# Designing an antibody Fv against a CheA regulator

Target, the positive regulator of CheA protein activity from Myxococcota: MSVLHVLFRVGDAEYAIAADEVLQMESYDGATPVPNAAAHVAGIVQVRGRVVPVVDLRVRFNAPVRERTIDTRVVVAQRGERAVALLVDAAREVARLAPEQLKPPPPMVAAQSAGFVRAIAQVAGRMVMLIDLDRVVGEERLDGE

Starting Fv: VH: QVQLQQSGAELVKPGASVKLSCKASGYKFPFTEIYWVKQRPGQGLEWIGEIISNINLINFNEKFKSKATLTVDKSSSTAYMQLSSLTSEDSAVYYCTREDNHIYWGQGTLVTVSA VL: DIQMTQSPASLSVSVGETVTITCRASENIGNGIAWYQQKQGKSPQLLVYAANNGSDGVPSRFSGSGSGTQYSLKINSLQSEDFGSYYCQHLAIVPRTFGGGTKLEIK

This is the structural model for those sequences.
Amino acid sequence: MSVLHVLFRVGDAEYAIAADEVLQMESYDGATPVPNAAAHVAGIVQVRGRVVPVVDLRVRFNAPVRERTIDTRVVVAQRGERAVALLVDAAREVARLAPEQLKPPPPMVAAQSAGFVRAIAQVAGRMVMLIDLDRVVGEERLDGE
Amino acid sequence: QVQLQQSGAELVKPGASVKLSCKASGYKFPFTEIYWVKQRPGQGLEWIGEIISNINLINFNEKFKSKATLTVDKSSSTAYMQLSSLTSEDSAVYYCTREDNHIYWGQGTLVTVSA
Amino acid sequence: DIQMTQSPASLSVSVGETVTITCRASENIGNGIAWYQQKQGKSPQLLVYAANNGSDGVPSRFSGSGSGTQYSLKINSLQSEDFGSYYCQHLAIVPRTFGGGTKLEIK
Repeated sequence: MSVLHVLFRVGDAEYAIAADEVLQMESYDGATPVPNAAAHVAGIVQVRGRVVPVVDLRVRFNAPVRERTIDTRVVVAQRGERAVALLVDAAREVARLAPEQLKPPPPMVAAQSAGFVRAIAQVAGRMVMLIDLDRVVGEERLDGE
Repeated sequence: QVQLQQSGAELVKPGASVKLSCKASGYKFPFTEIYWVKQRPGQGLEWIGEIISNINLINFNEKFKSKATLTVDKSSSTAYMQLSSLTSEDSAVYYCTREDNHIYWGQGTLVTVSA
Repeated sequence: DIQMTQSPASLSVSVGETVTITCRASENIGNGIAWYQQKQGKSPQLLVYAANNGSDGVPSRFSGSGSGTQYSLKINSLQSEDFGSYYCQHLAIVPRTFGGGTKLEIK
């Protein structure tokens, strides 16, 4: 059975997250800073009356941090009972990926992604890296929770 | 049993707009892909676009991006497609489909554009 | 965009024959393909999803196969109610393109 994924871009690389882990997507208008937050936490935003920490995936993945554009998005993801907003450079496409299309990340990709990528797939001739949401968010409590 | 009930046939003039509806019944699911398909008389099927209601994502075939507008009313379980600036090339049967763990089709709505 | 090349465009056959309809995707679509039957004046109906899974209520004489870029729909022992048009569709990415269709006619 194929599973619907949201495709998003961080820097020059393309990533995927299963759509059932996504609560919604929003344009990004900045985040309220939080003292003592980890470097990859841009701050907090309010989403439908709920305060949600913003994880800047450019920082988390050691990608270039570029000025926001009309395409900049937050992908609001569910981790257990907690929501996190993933700040990405664009998120406009979806794809269905069957389990047999998912391959383990090659050693170079695994090393460069710091363990945040659990699989790769080819979509329309492009390599797309499936993130491990738990590893991206981490075990530590995010400021603003 | 999932059923998709589409609105009735439309006879419209060139340059007008029309709003087609697709009401879903017999189903509840965490997220829903709804997409629309065009079929001109004697022709094949063309995918128009989709709305993924749980994440508020709308995607189009580029050919239809300026022609169609997709919306959903979750309270009535009804999807809508508005077609604007109608020409004779827009005369077709329009289907809605719903994809969950199965793919369901509505009965189709005939749109005829005639002076 | 991923193109779906469906063949043949039309086919004249007799009841009882075995028919194979093919679709080639311009790129790897995995199992992200569906097959539909459309009888004249009716909406399309799902026959096969995920390349090789028959939809509920579809007779076992319909079977799908293939992977990567090459896919087939096979109809064993054709019945009189099987005449009509058949379409493949990929569901991998946007746009979710249909094949050109196959009209199956009585010989």

The site spans several target strands and neighboring loops and helices, including Ser2 to Leu7, Ala19 to Met25, Ala91 to Gln101 and Gln122 to Arg126. All structures and outcomes here are computed rather than measured, so every effect on binding is a prediction.

HC and LC mark the antibody's heavy and light chains, each numbered sequentially; residues without these labels belong to the target. Each variant is made from and compared with the template, the best design so far.

## Variant 1

Q: The starting Fv has no reliable placement on the target, so its contacts are unknown. How does HC p.Ile55His, in CDR-H2, fare?

A: It ranks lower and is dropped. Placement remains uncertain, so contacts cannot explain why.

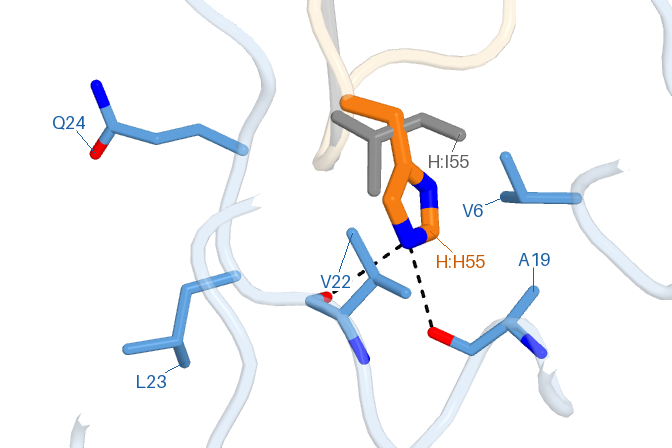
HC p.Ile55His with Val22, Leu23 and Gln24; close-ups show old side chains in gray, new ones in orange and target residues in blue. Throughout, dashed lines are the polar contacts of just the one model drawn; the text follows the consensus of the predictions, so the two can differ.

## Variant 2

Q: With no starting contacts to consult, what follows from HC p.Glu33Trp in CDR-H1 plus LC p.Ala92Glu and LC p.Arg96Met in CDR-L3?

A: A predicted loss, leaving the template unchanged. Again, no dependable interface suggests a reason.

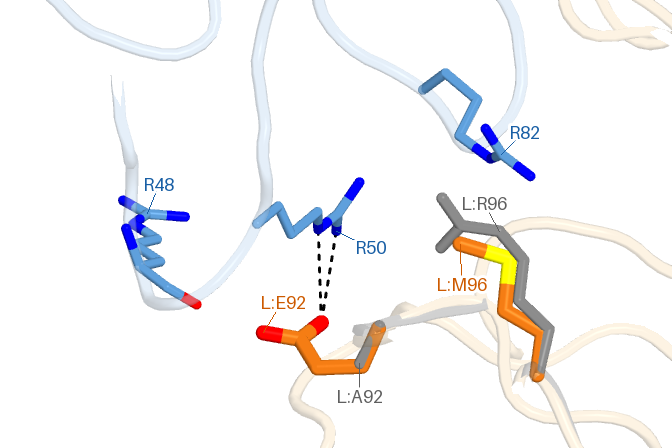
LC p.Ala92Glu and LC p.Arg96Met with Arg48, Arg50 and Arg82, the old binder overlaid on the new pose.

## Variant 3

Q: LC p.Ala92Tyr and LC p.Arg96Tyr change the same CDR-L3 positions, whose partners are unknown. What happens?

A: The variant ranks higher and becomes the template. LC Tyr92 forms a backbone-to-backbone hydrogen bond with Arg96 and also bonds to the Gln122 backbone, while LC Tyr96 hydrogen-bonds to Arg96. Removing a positive charge near this target arginine may help, though neither mutation is tested alone.

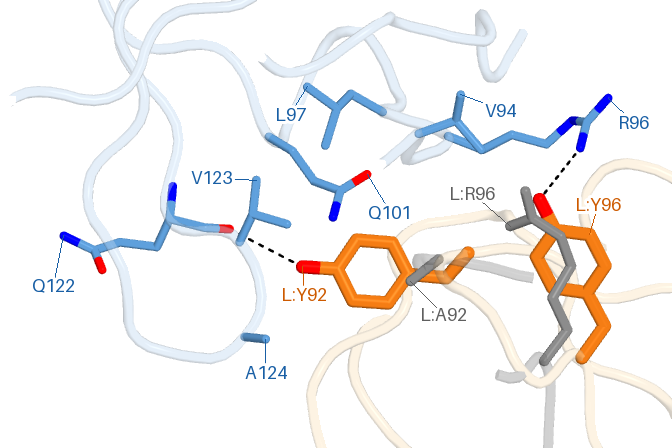
LC p.Ala92Tyr and LC p.Arg96Tyr with Arg96, Gln101 and Gln122.

## Variant 4

Q: LC Gly30 in CDR-L1 grazes Gln101, and LC Tyr92 bonds to Arg96 and Gln122. How do LC p.Gly30Leu and LC p.Tyr92Trp fare?

A: The pair ranks far lower and is discarded. The Fv no longer settles convincingly, perhaps because one or both larger side chains crowd the interface.

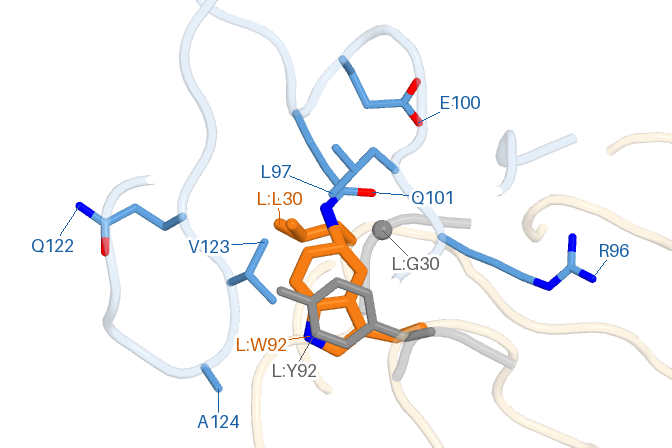
LC p.Tyr92Trp and LC p.Gly30Leu with Arg96, Gln101 and Gln122.

## Variant 5

Q: HC Glu33 rests against Leu4 and forms a salt bridge with Arg96; HC Asn59 in CDR-H2 brushes Arg92 and Val94. What comes of HC p.Glu33Trp with HC p.Asn59Ile?

A: A large predicted loss, so the template stays. The binding geometry becomes uncertain. Tryptophan cannot supply the salt bridge, which plausibly contributes.

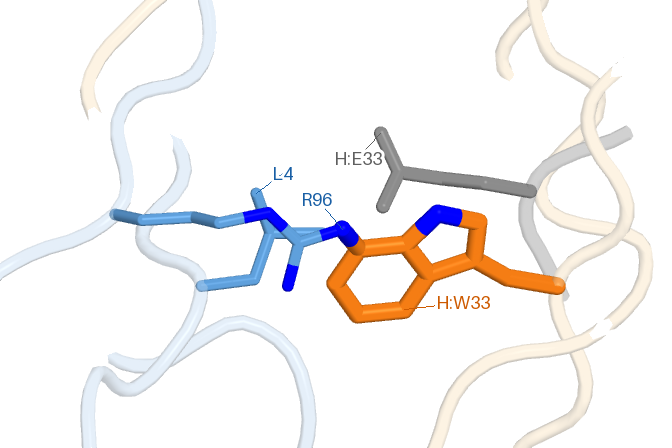
HC p.Glu33Trp with Leu4 and Arg96.

## Variant 6

Q: Like HC Glu33, HC Glu99 in CDR-H3 pairs with the charge of Arg96, whose backbone bonds to LC Tyr92. What do HC p.Glu33Ser, HC p.Glu99Gln and LC p.Tyr92His do?

A: The variant is predicted to bind more weakly and is dropped. Its contacts cannot be assigned, but neutralizing both glutamates probably reduces attraction to Arg96.

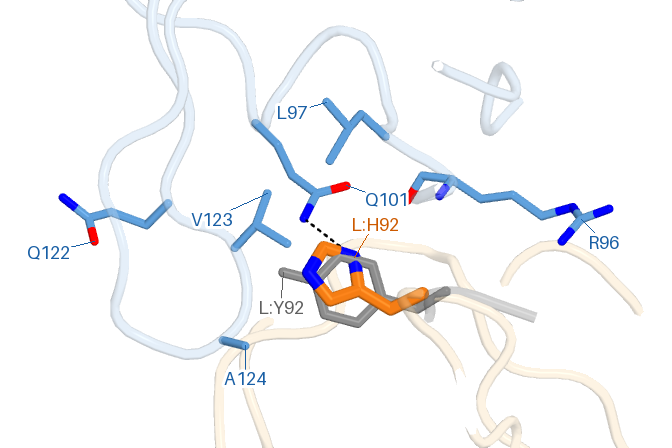
LC p.Tyr92His with Arg96, Gln101 and Gln122.

## Variant 7

Q: HC p.Glu33Gly, LC p.Gly30Asp and LC p.Tyr92Phe replace, respectively, a partner of Leu4 and Arg96, a marginal neighbor of Gln101, and a partner of Arg96 and Gln122. Where does this rank?

A: Far lower, and the template holds. No trustworthy arrangement emerges. Losing the HC Glu33 carboxylate or the LC Tyr92 hydroxyl could matter, as could the added aspartate.

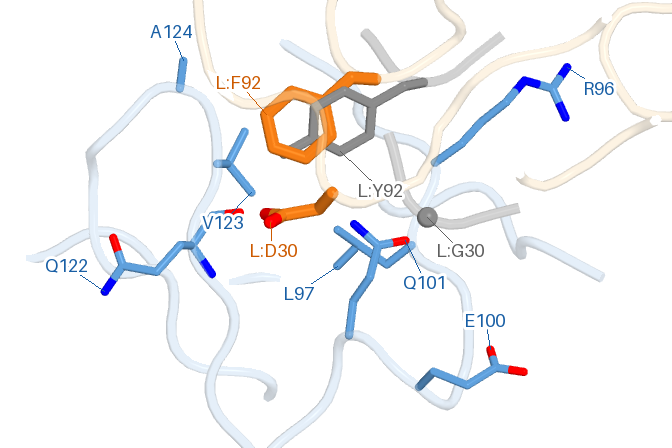
LC p.Tyr92Phe and LC p.Gly30Asp with Arg96, Glu100, Gln101 and Gln122.

## Variant 8

Q: HC Phe31 in CDR-H1 lies against Leu4 and Ala19, HC Leu57 in CDR-H2 meets Arg92, and LC Val94 in CDR-L3 lacks a consistent partner. What about HC p.Phe31Ile, HC p.Leu57Phe and LC p.Val94Thr?

A: They bring a large predicted gain, and all enter the template. HC Ile31 touches Ala19 and Asp20. HC Phe57 spreads across Val6, Met25 and Ala91 through Val94. LC Thr94 sits against Val94 and hydrogen-bonds to its backbone through both backbone and side chain.

Elsewhere, HC Ile55 gains Leu23 and trades packing against Met25 for a backbone hydrogen bond, while LC Glu27 reaches Ala124. HC Ile52 leaves Val94, and LC Asn31 loses its bond to Ser2. Broader aromatic packing and the threonine hydroxyl probably help, but their contributions cannot be separated.

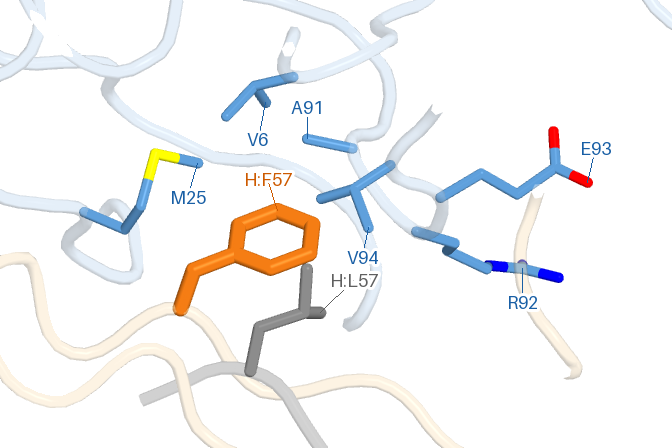
HC p.Leu57Phe with Val6, Met25 and Ala91 through Val94.

## Variant 9

Q: HC Ile31 contacts Ala19 and Asp20, HC Glu33 engages Leu4 and Arg96, and HC Asn56 in CDR-H2 skims Met25. How do HC p.Ile31Val, HC p.Glu33Asp and HC p.Asn56Leu fare?

A: The variant is predicted to bind much more weakly and is set aside. HC Leu56 meets Gln24, but HC Val31 and HC Asp33 keep no lasting contacts. Both are shorter than before, suggesting that reach matters even when chemistry is preserved.

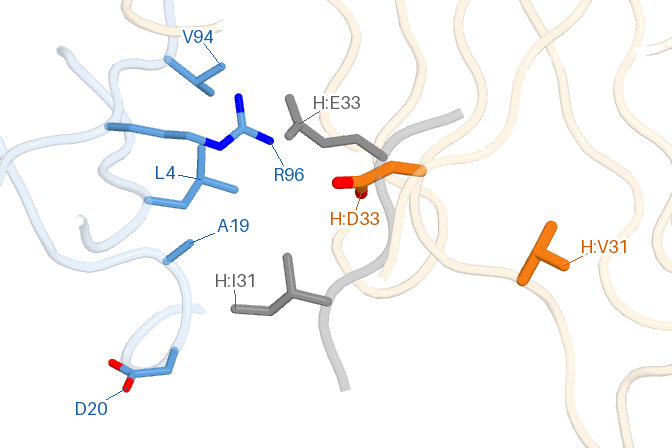
HC p.Glu33Asp and HC p.Ile31Val with Leu4, Ala19, Asp20 and Arg96.

## Variant 10

Q: Arg96 makes a salt bridge with HC Glu99 and a hydrogen bond with LC Tyr96. What follows from HC p.Glu99Gln and LC p.Tyr96Leu?

A: The predicted loss is large, and neither is kept. HC Gln99 only grazes Arg96, LC Leu96 has no regular partner, and the backbone bond from LC Leu91 to Arg96 disappears. The polar network around the arginine appears to unravel.

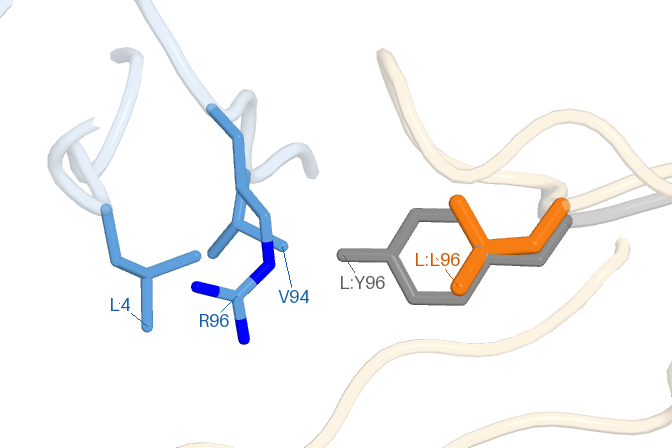
LC p.Tyr96Leu with Leu4, Val94 and Arg96.

## Variant 11

Q: HC Phe57 covers the patch around Val6 and Met25, LC Glu27 in CDR-L1 touches Ala124, and LC Thr94 bonds to Val94. What happens with HC p.Phe57Pro, LC p.Glu27Trp and LC p.Thr94Tyr?

A: This ranks far lower than the template, which stays. The Fv's position becomes unclear. Proline probably cannot replace the aromatic surface, and tyrosine may be too long to reproduce threonine's bonding.

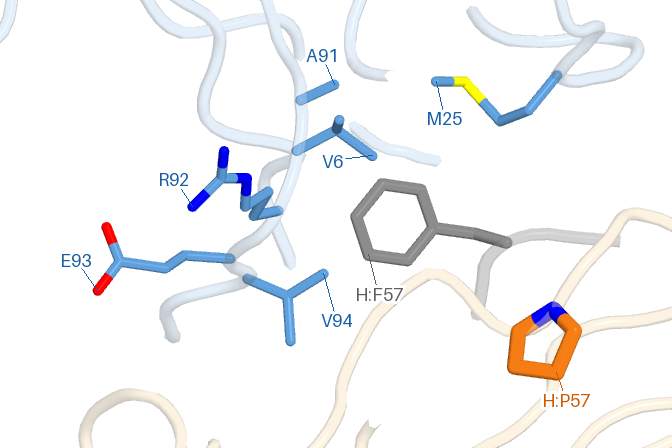
HC p.Phe57Pro, overlaid on the template's pose, with Val6, Met25 and Arg92.

## Variant 12

Q: HC Ile55 nestles against Val22 and Leu23 and bonds to the Met25 backbone. In CDR-L3, the LC Leu91 backbone bonds to Arg96, and LC Ile93 contacts Ala95, Val123 and Ala124. What do HC p.Ile55Asn, LC p.Leu91Tyr and LC p.Ile93Val do?

A: They cause a large predicted loss and are discarded. No dependable interface remains to inspect, though reduced hydrophobic packing is a possible cause.

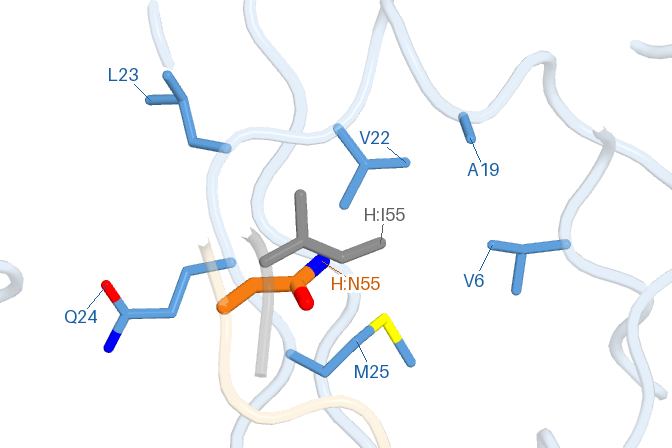
HC p.Ile55Asn, overlaid on the template's pose, with Val22, Leu23 and Met25.

## Variant 13

Q: LC p.Leu91Gln and LC p.Tyr96Asn both replace hydrogen-bond partners of Arg96. How does this pair rank?

A: Far lower, so the template is retained. LC Gln91 scarcely reaches Arg96, LC Asn96 makes no persistent contact, and HC Glu33 loses its packing against Leu4. Polarity alone seems insufficient without a suitable size and shape.

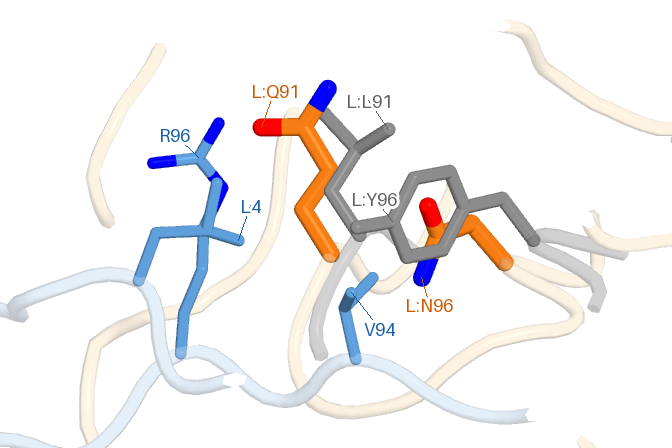
LC p.Tyr96Asn and LC p.Leu91Gln with Leu4, Val94 and Arg96.

## Variant 14

Q: LC Ile93 lies against Ala95, Val123 and Ala124. What does LC p.Ile93Val do alone?

A: The variant is predicted to bind more weakly, so isoleucine stays. Valine keeps Ala95 and Val123 but loses Ala124, and the LC Leu91 backbone bond to Arg96 goes too. Isoleucine's extra carbon may both fill space and help position the loop.

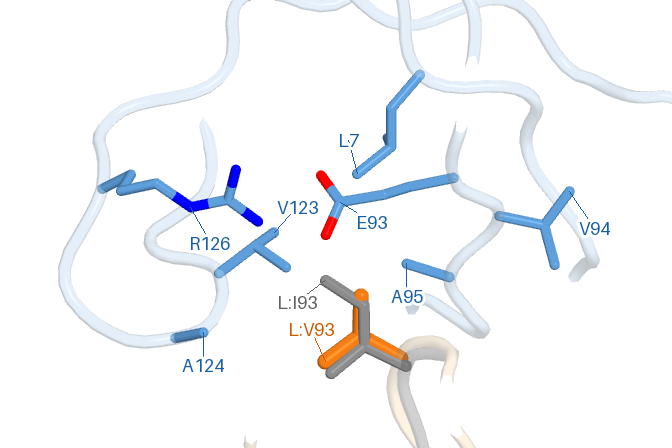
LC p.Ile93Val with Ala95, Val123 and Ala124.

## Variant 15

Q: HC Phe29 in CDR-H1 has no regular target partner. LC Tyr92 now rests on Arg96 and Val123 and bonds to Gln101 and the Arg96 backbone; LC Tyr96 also bonds to Arg96. What comes of HC p.Phe29Ser, LC p.Tyr92Leu and LC p.Tyr96Leu?

A: A predicted loss, and none is kept. HC Ser29 remains unengaged, LC Leu92 retains only the backbone bond, and LC Leu96 just brushes Arg96. The contacts of HC Glu33 with Leu4, HC Ile55 with Leu23 and HC Phe57 with Val6 vanish. HC Glu50 gains a salt bridge to Arg96 and HC Ile52 meets Leu4 and Val94, perhaps compensating in part.

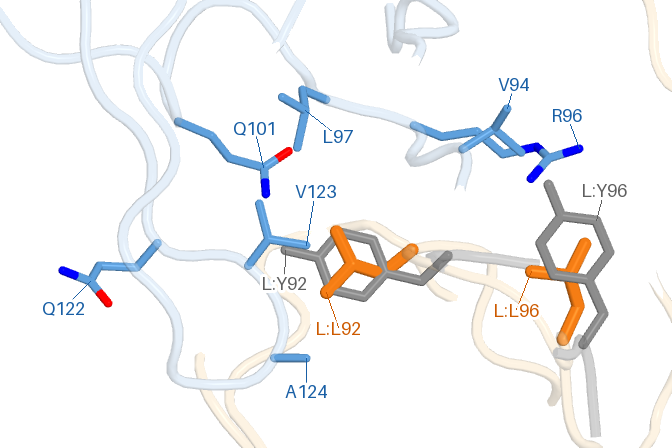
LC p.Tyr92Leu and LC p.Tyr96Leu with Arg96, Gln101 and Val123.

## Variant 16

Q: LC Gly32 in CDR-L1 makes no consistent target contact. How does LC p.Gly32Glu fare?

A: The variant is predicted to bind more tightly and becomes the template. LC Glu32 hydrogen-bonds to Ser2 and lies against Arg96. These added contacts probably explain the gain; the negative charge may also suit the arginine, although no salt bridge is seen.

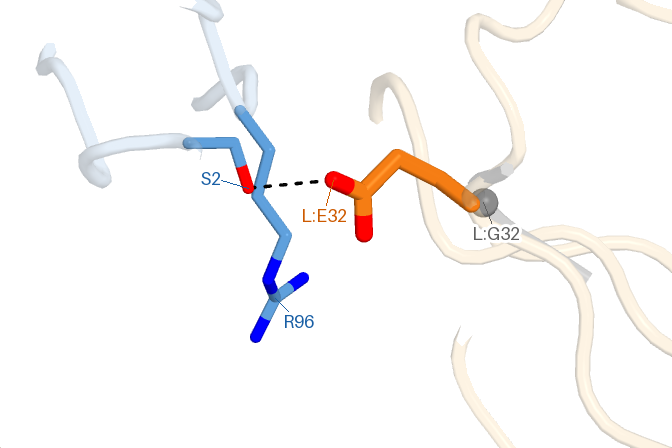
LC p.Gly32Glu with Ser2 and Arg96.

## Variant 17

Q: HC Phe57 spans Val6, Met25 and Ala91 through Val94, while LC Thr94 bonds to Val94. What follows from HC p.Phe57Gly and LC p.Thr94Asp?

A: The pair ranks far lower and is dropped. The Fv cannot be placed reliably. Removing the ring likely sacrifices packing, and aspartate lacks threonine's hydrogen-bond-donating hydroxyl.

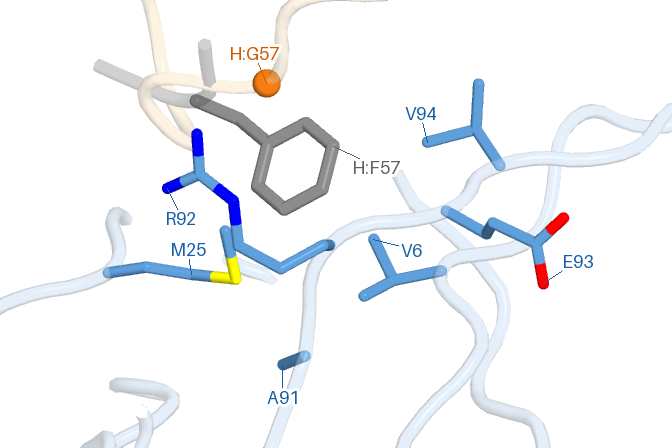
HC p.Phe57Gly with Val6, Met25 and Val94.

## The resulting design

Variant 16 is the best overall and ranks far higher than the start, with a confidently predicted interface. It carries HC p.Phe31Ile, HC p.Leu57Phe, LC p.Gly32Glu, LC p.Ala92Tyr, LC p.Val94Thr and LC p.Arg96Tyr.

Final Fv: VH: QVQLQQSGAELVKPGASVKLSCKASGYKFPITEIYWVKQRPGQGLEWIGEIISNINFINFNEKFKSKATLTVDKSSSTAYMQLSSLTSEDSAVYYCTREDNHIYWGQGTLVTVSA VL: DIQMTQSPASLSVSVGETVTITCRASENIGNEIAWYQQKQGKSPQLLVYAANNGSDGVPSRFSGSGSGTQYSLKINSLQSEDFGSYYCQHLYITPYTFGGGTKLEIK

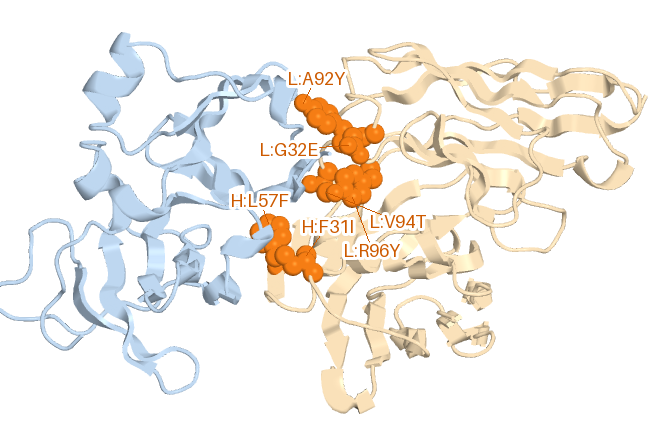
The final complex, with the target pale blue, the binder pale orange and side chains that differ from the start as orange spheres.

## What this target wants

The predictions favor surrounding Arg96 with acidic and hydrogen-bonding partners: HC Glu33 and HC Glu99 for salt bridges, LC Tyr96 and the LC Leu91 backbone for hydrogen bonds, and LC Glu32 alongside, reaching Ser2.

They also favor pairing CDR-L3 with the Val94 to Arg96 strand through LC Tyr92 and the small, hydroxyl-bearing LC Thr94, with hydrophobic LC Ile93 against Ala95 and Ala124. On the heavy chain, they favor aromatic HC Phe57 over Val6 and Met25, and branched nonpolar residues in HC Ile55, beside Val22 and Leu23, and HC Ile31, beside Ala19. HC Lys65 remains near the like-charged Arg92, an untested possible drawback.

The predictions argue against neutralizing or shortening the salt-bridging glutamates, replacing the CDR-L3 tyrosines, removing the HC Phe57 ring, or trimming LC Ile93. Most of these preferences are inferred from combined mutations; only LC p.Gly32Glu, LC p.Ile93Val and HC p.Ile55His are tested alone.